# Designing a minibinder against TusB

The target was the sulfur relay protein TusB from Vibrio.

Target sequence: MLHIIKTIDAIEDSLLFSHLDDQFILVEDAVYGLISQKVLNGPIKDHLDHCYALAQDVQARGLDVQSIFKSQLVDFDAFVGLTEMHIQTMTWE

Starting minibinder: GRAAYSEEEVKELAKRRLDGDPLRFMRFYSDGREMYAVAARAGDTYRAIAAAGDRLVIFEEESLPEVLRRVLAFANENIPPNQISVSR

Modelled complex:
Amino acid sequence: MLHIIKTIDAIEDSLLFSHLDDQFILVEDAVYGLISQKVLNGPIKDHLDHCYALAQDVQARGLDVQSIFKSQLVDFDAFVGLTEMHIQTMTWE
Amino acid sequence: GRAAYSEEEVKELAKRRLDGDPLRFMRFYSDGREMYAVAARAGDTYRAIAAAGDRLVIFEEESLPEVLRRVLAFANENIPPNQISVSR
């Protein structure tokens, strides 16, 4: 399943339902979680390999993300690819 | 909109039916079908309203993770990748 996370408050809840094959993408204001010490010290640290962020939304907000997340930034074409890899998606607000 | 429950209808029903503060809005998509859900804190418990097509259910649990687990189970039951049971 692909989880599309649209708000910072939804990050923790969505990650609690992670299965081995699940992937996560932070979009919209959820990308602010990538500069939040509270979020980064939470469950996301166990999901770094399969948690992405939409580069467009990071850039639009002028965020300076840590280097370990730079390889997890995806453009819109890669985001479409993620949605095509999964039969099911869930959007969290 | 569709004959099924819309996202806006589910959000509006949540305001009237959950008797609590909305905490989470969820949209689930599988094989061209959508489900909408809202979870809220209602006093000492958590409630969620979920709608798949013309089906609508309300869950109540003692914790947010538990009520969200019920929502996910409902989603997998009603809009699975294999849709034969949903189509009648």

All structures and binding changes described here were predicted by computation, and none was observed in an experiment.

## The binder's first strand and its neighbors

The first mutant carried R27→N. The binder's R27 paired through its backbone with target T91, while its side chain lay near the like charge of target K6. The replacement yielded a binder predicted to grip the target just as firmly as the parent sequence, meaning the best design so far, and was not kept. N27 preserved the backbone hydrogen bond, so the nearby charges had probably cost little.

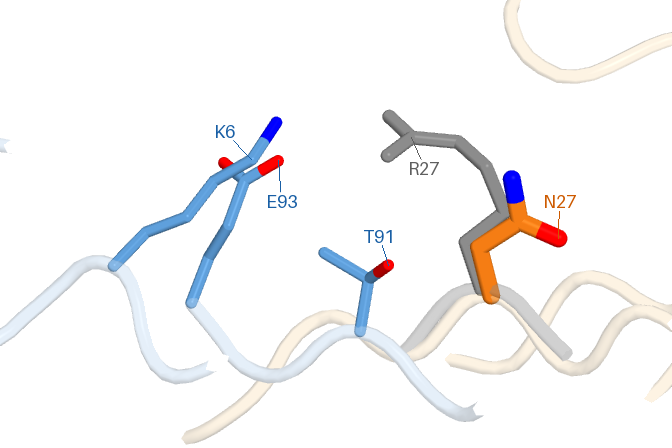
R27→N near target K6, T91 and E93, with the old side chain in gray, the new one in orange and target residues in blue. Each close-up shows one of several predicted models, with close polar atoms joined by dashes; the description keeps to bonds found in a majority of the models.

In D31→E/R69→Q, the binder's loop residue D31 had grazed target I87, and R69, in its second helix, had rested against target F17. Predicted binding held steady, and the parent sequence stayed. E31 still grazed I87, while Q69 only brushed F17, suggesting that close contact from position 69 was dispensable.

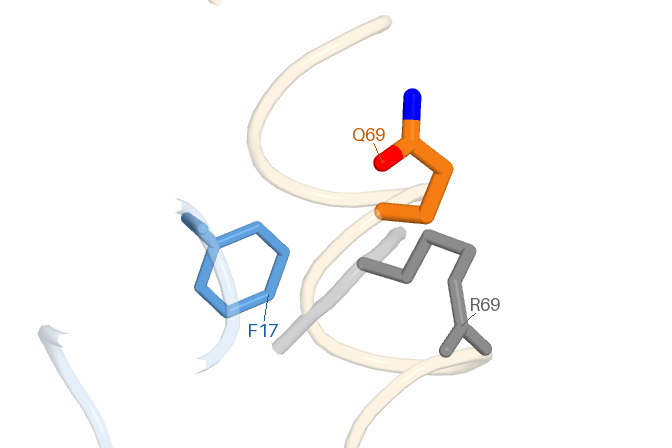
R69→Q beside target F17.

F25→L altered a strand residue that lay against target E93 and shared a backbone hydrogen bond with it. Placed in the parent sequence, it left computed binding where it was and was set aside. L25 maintained both contacts, apparently without needing an aromatic ring.

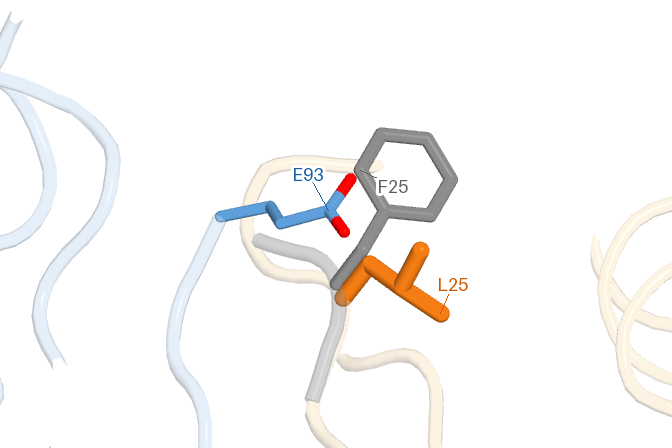
F25→L beside target E93.

Next came R24→K/S30→G, at opposite ends of the strand. The binder's R24 had formed a salt bridge with target D13, hydrogen-bonded to the backbone of D9, and leaned on D9 and A10; binder S30 had skimmed target I87 and Q88. In a word, the prediction was worse, and by a wide margin. The rejected mutant could not be placed reliably on the target. Lysine may have lacked the hydrogen-bonding reach of arginine, or glycine may have loosened the strand.

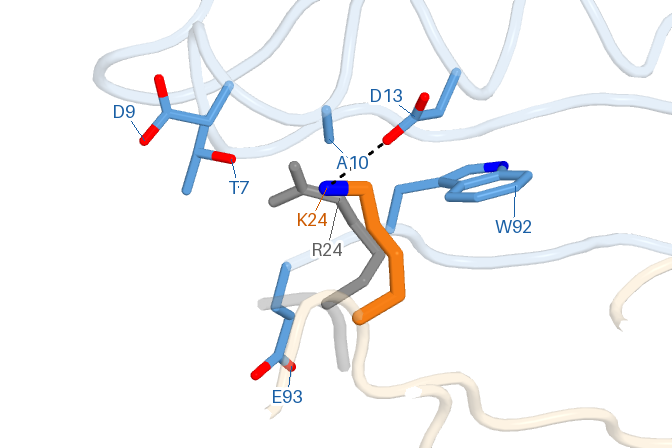
R24→K among target residues including D9, A10 and D13.

E7→D/F28→Y changed the binder's E7, in the first helix and without lasting target contact, and F28, which sat against target M1, Q88 and M90. It yielded a binder expected to hold on about as firmly as the parent sequence, and was not adopted. Y28 kept those neighbors and added a hydrogen bond to Q88, while binder P81 lost its contact with Q88. A new hydrogen bond evidently did not guarantee a net gain.

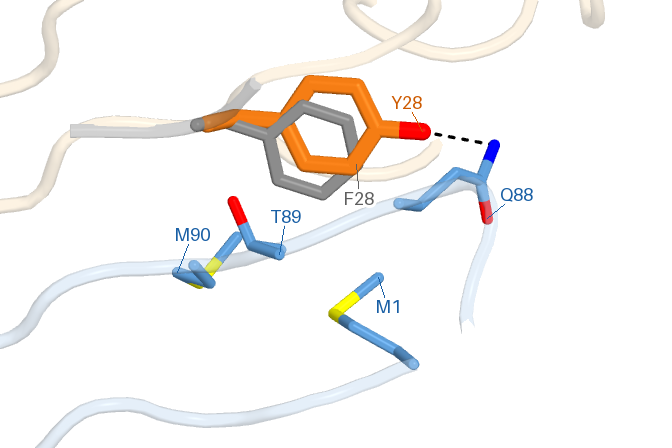
F28→Y near target M1, Q88, T89 and M90.

R24→Q changed only the arginine that engaged target D9, A10 and D13. Predicted binding deteriorated versus the parent sequence, so R24 stayed. Again no trustworthy bound structure emerged. Glutamine cannot form the salt bridge, and together with the lysine mutant this suggested that the acidic site suited arginine's charged, multiply hydrogen-bonding tip.

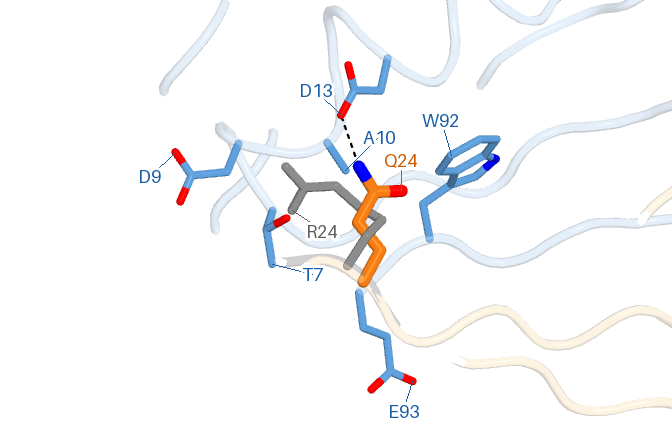
R24→Q among target residues including D9, A10 and D13.

## The strand and second helix together

Y29→E/P65→F involved the binder's Y29, backbone-paired with target T89, and P65, which touched target L16 from the second helix. Placed in the parent sequence, the pair shifted predicted binding favorably, and this mutant became the new parent sequence. E29 kept the pairing and added another hydrogen bond to T89, F65 lay against target F17, and binder R27 no longer sat close to target K6. Either the polar bond or the meeting of aromatic rings could have helped, since neither replacement was tested alone.

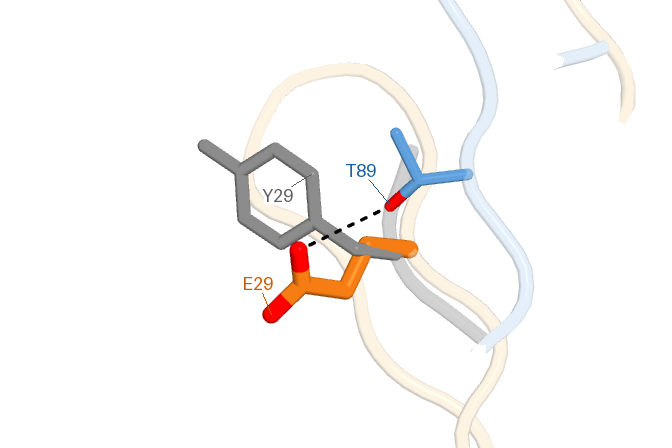
Y29→E beside target T89.

M26→Q/L72→I replaced two hydrophobic binder residues: M26 had touched target W92, and L72 target F17 and M90. The one-word summary of the prediction was worse, and both replacements were dropped. The new side chains kept the same partners, so contacts alone did not explain the loss. A polar amide may have suited the tryptophan poorly, or β-branched isoleucine may have fitted the helix less well.

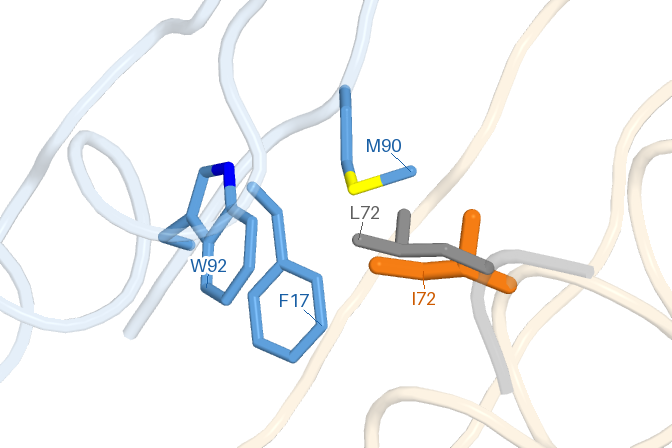
L72→I near target F17, M90 and W92.

In R27→S/P81→H, the binder's R27 had been paired with target T91, and its loop residue P81 had rested on target Q88. The resulting binder was predicted to grip as firmly as the parent sequence, which was retained. S27 kept the backbone bond and H81 only grazed Q88, so neither original side chain seemed essential.

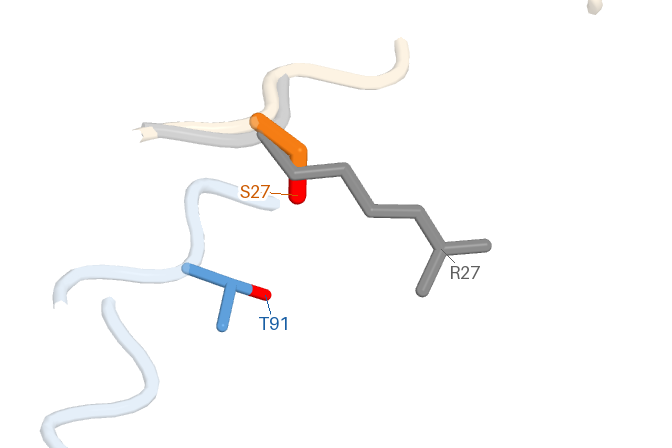
R27→S beside target T91.

## The surface around target F17 and W92

L72→P put proline in place of the helical leucine that touched target F17 and M90. Computed binding declined relative to the parent sequence, and the mutant was discarded. P72 made no lasting target contact. Binder L68 moved from target D13 to W92, and binder K11 formed a salt bridge with target E93. Proline lacks a backbone amide hydrogen and probably disturbed the helix as well as removing a hydrophobic contact.

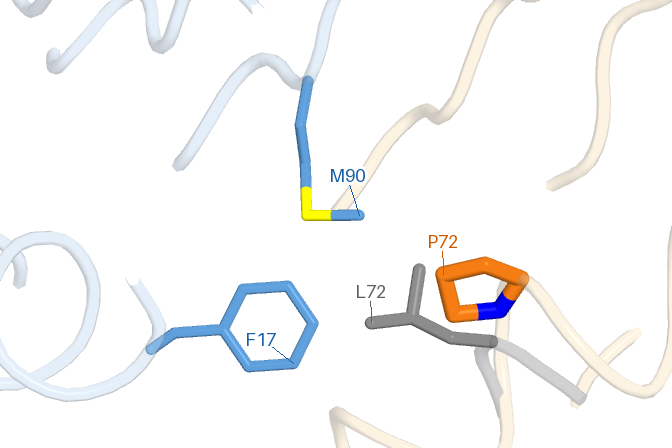
L72→P near target F17 and M90, with the old binder laid onto the new pose.

M26→E/N82→H changed the methionine against target W92 and a binder loop residue that skimmed target I87. In the parent sequence, the pair shifted predicted binding very unfavorably and was rejected. H82 still skimmed I87, but E26 lost touch with the target, and binder R24 gave up contacts with target D9, W92 and E93. A charge facing a hydrophobic surface was the likelier cause, consistent with the earlier glutamine mutant, although neither isolated position 26.

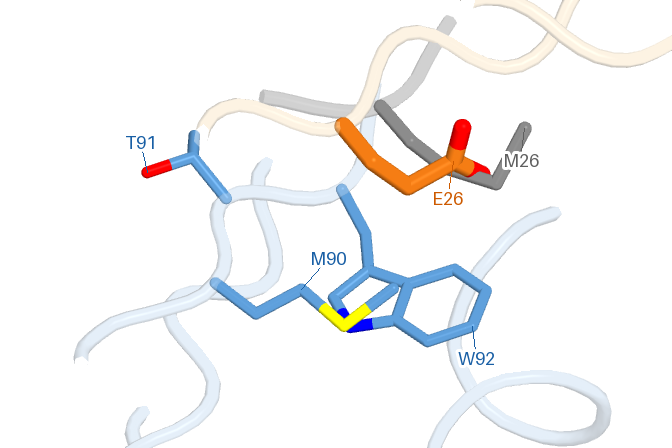
M26→E near target M90, T91 and W92.

In L23→D/R69→I, the binder's strand residue L23 had lightly touched target E93, and R69 had lain against target F17. Summed up briefly, the predicted result was much worse, leaving the parent sequence in place. I69 still met F17, whereas D23 had no stable target contact. Aspartate may have weakened the strand or been repelled by E93, but a poor helical fit for isoleucine could not be excluded.

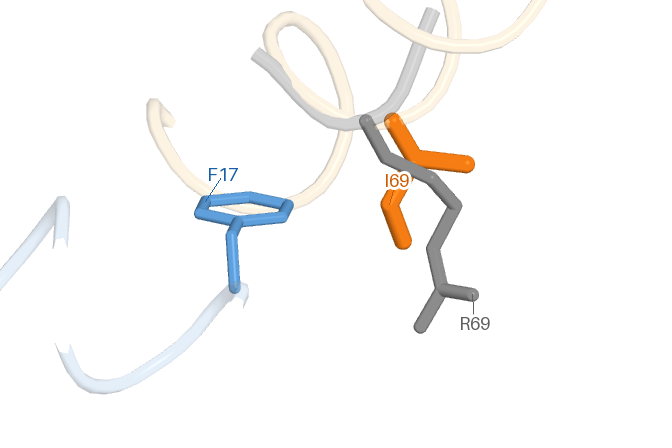
R69→I beside target F17.

L72→R/P81→Y exchanged the leucine against target F17 and M90 and the proline against target Q88. It yielded a binder predicted to grip far less firmly than the parent sequence, and went no further. R72 touched target M1, F17 and H19, hydrogen-bonded to H19 and formed a salt bridge with D22, but no longer met M90. Y81 touched target M1. The new polar bonds may not have repaid the cost of bringing a charge into a hydrophobic patch, though the tyrosine could also have contributed.

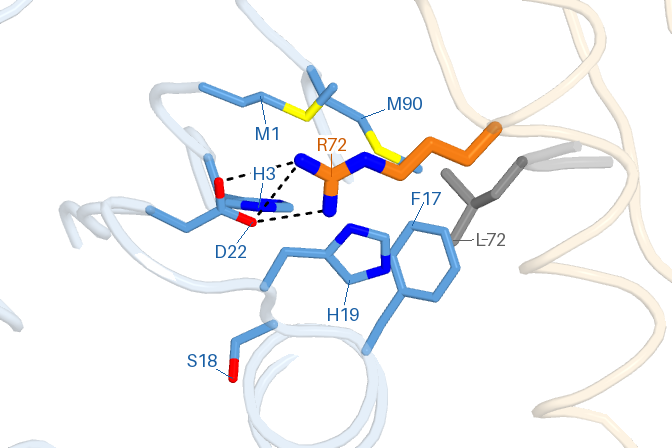
L72→R among target residues including M1, F17, H19, D22 and M90.

S6→T/L72→M combined a binder loop position lacking steady target contact with that same leucine against target F17 and M90. Predicted binding improved over the parent sequence, and both replacements were carried forward. T6 remained unengaged, while M72 kept both partners. Flexible, unbranched methionine plausibly fitted the patch more closely, although the unchanged partners did not show this and T6 was not tested separately.

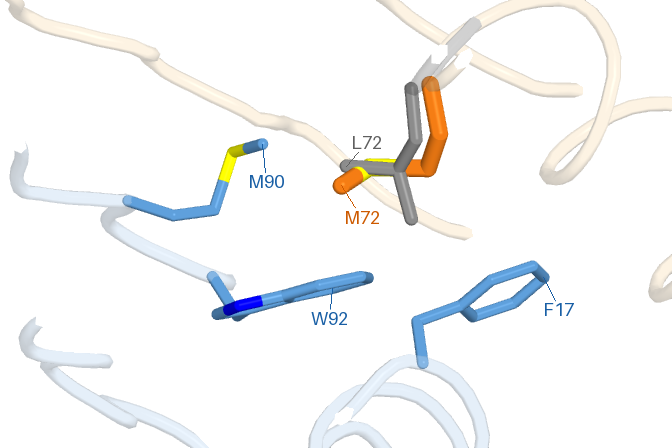
L72→M near target F17, M90 and W92.

## The strand and the margins of the interface

R27→A trimmed the binder residue paired with target T91 down to a methyl side chain. Placed in the parent sequence, it left predicted binding unchanged and was not kept. The backbone bond survived, as it had with asparagine and serine, indicating that this position contributed mainly through its main chain.

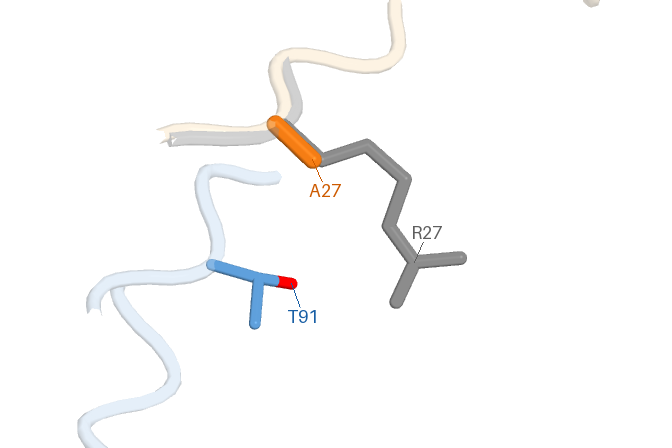
R27→A beside target T91.

F28→K replaced the binder's aromatic ring against target M1, Q88 and M90. In a word, the prediction was better, and the mutant became the parent sequence. K28 kept only the M90 contact. Binder M72 now reached target W92 and the backbone of binder P80 hydrogen-bonded to target Q88, while binder M26 lost contact with target M90. Lysine's slender hydrocarbon stem may have covered M90 while letting its neighbors settle in a way that neither phenylalanine nor tyrosine allowed.

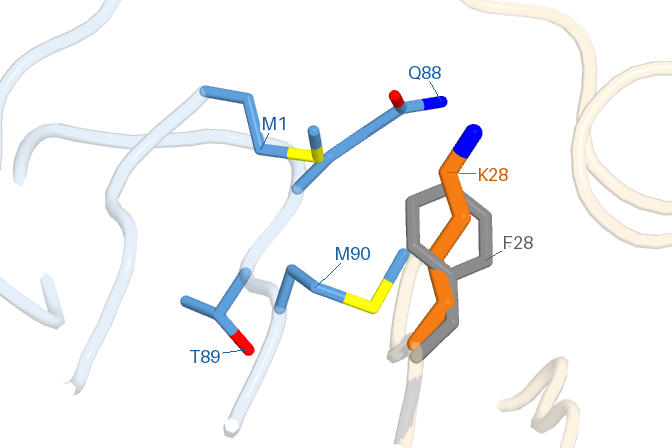
F28→K near target M1, Q88, T89 and M90.

R16→E reversed a charge in the binder's first helix, at a position with no persistent target contact. This yielded a binder expected to grip just as firmly as the parent sequence, which stayed. E16 also remained clear of the target, probably too far away for its charge to matter.

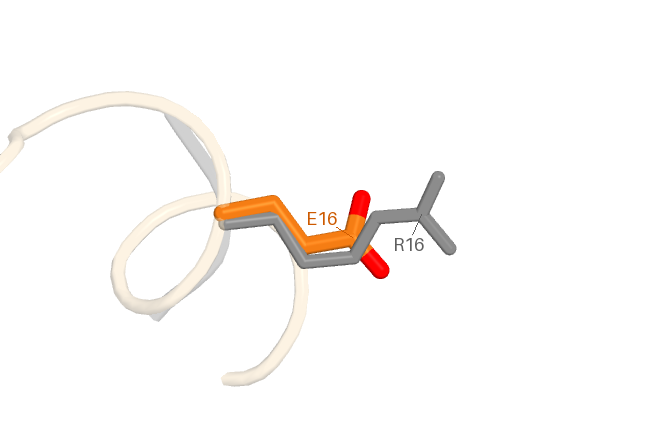
R16→E, with no target residue close enough to be drawn.

L64→E changed a residue in the binder's second helix that grazed target D13. Modelled binding deteriorated versus the parent sequence, so leucine was retained. E64 brought a negative charge close to D13, and binder R24 no longer leaned on target D9. Repulsion beside the arginine's site was the likely reason, showing how even a marginal position could matter.

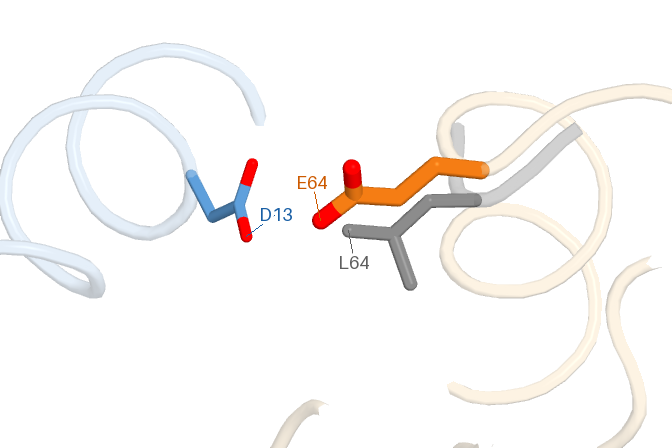
L64→E beside target D13.

A3→P/P80→N altered two binder loops: A3 had no steady target contact, and P80 hydrogen-bonded through its backbone to target Q88. In the parent sequence, the pair left predicted binding where it was and was not adopted. P3 stayed unengaged and N80 only brushed Q88. New contacts of binder M26 with target M90 and binder K28 with target M1 may have offset the lost bond.

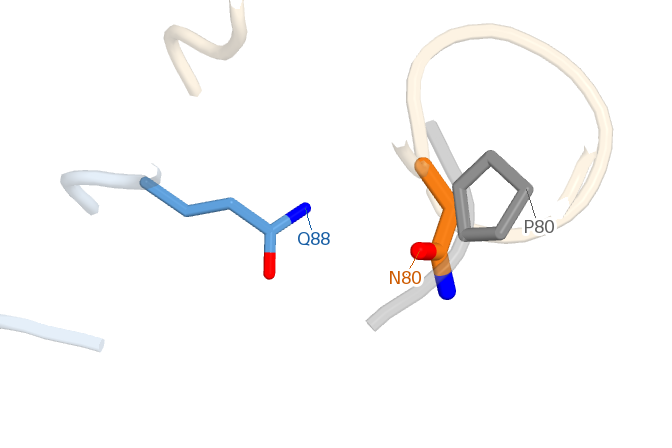
P80→N beside target Q88.

## The whole interface

The best design carried S6→T/F28→K/Y29→E/P65→F/L72→M. It was predicted to bind far better than the starting minibinder, with a confidently modelled interface.

Final sequence: GRAAYTEEEVKELAKRRLDGDPLRFMRKESDGREMYAVAARAGDTYRAIAAAGDRLVIFEEESLFEVLRRVMAFANENIPPNQISVSR

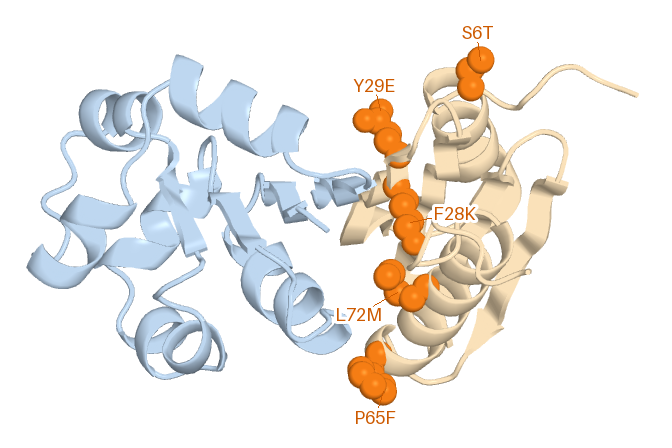
The final complex, with the target in pale blue, the binder in pale orange and side chains that differ from the start as orange spheres.

The predictions favored a binder strand paired with the target's terminal strand, joining binder positions 25, 27 and 29 to target E93, T91 and T89. These backbone bonds survived every side chain tried at those positions. Arginine was preferred at binder position 24, where it bridged to target D13 and hydrogen-bonded to the backbones of D9 and E93.

Target F17, M90 and W92 called for hydrophobic cover. The favored design supplied methionine at binder positions 26 and 72, with F65 and L68 also against F17. At position 28, lysine was preferred to an aromatic ring beside M90.

The predictions argued against replacing R24, putting proline at 72, or placing an acid at 64 near target D13. With less certainty, because the replacements came in pairs, they also disfavored polar or acidic side chains at 26, arginine or isoleucine at 72, and aspartate at 23.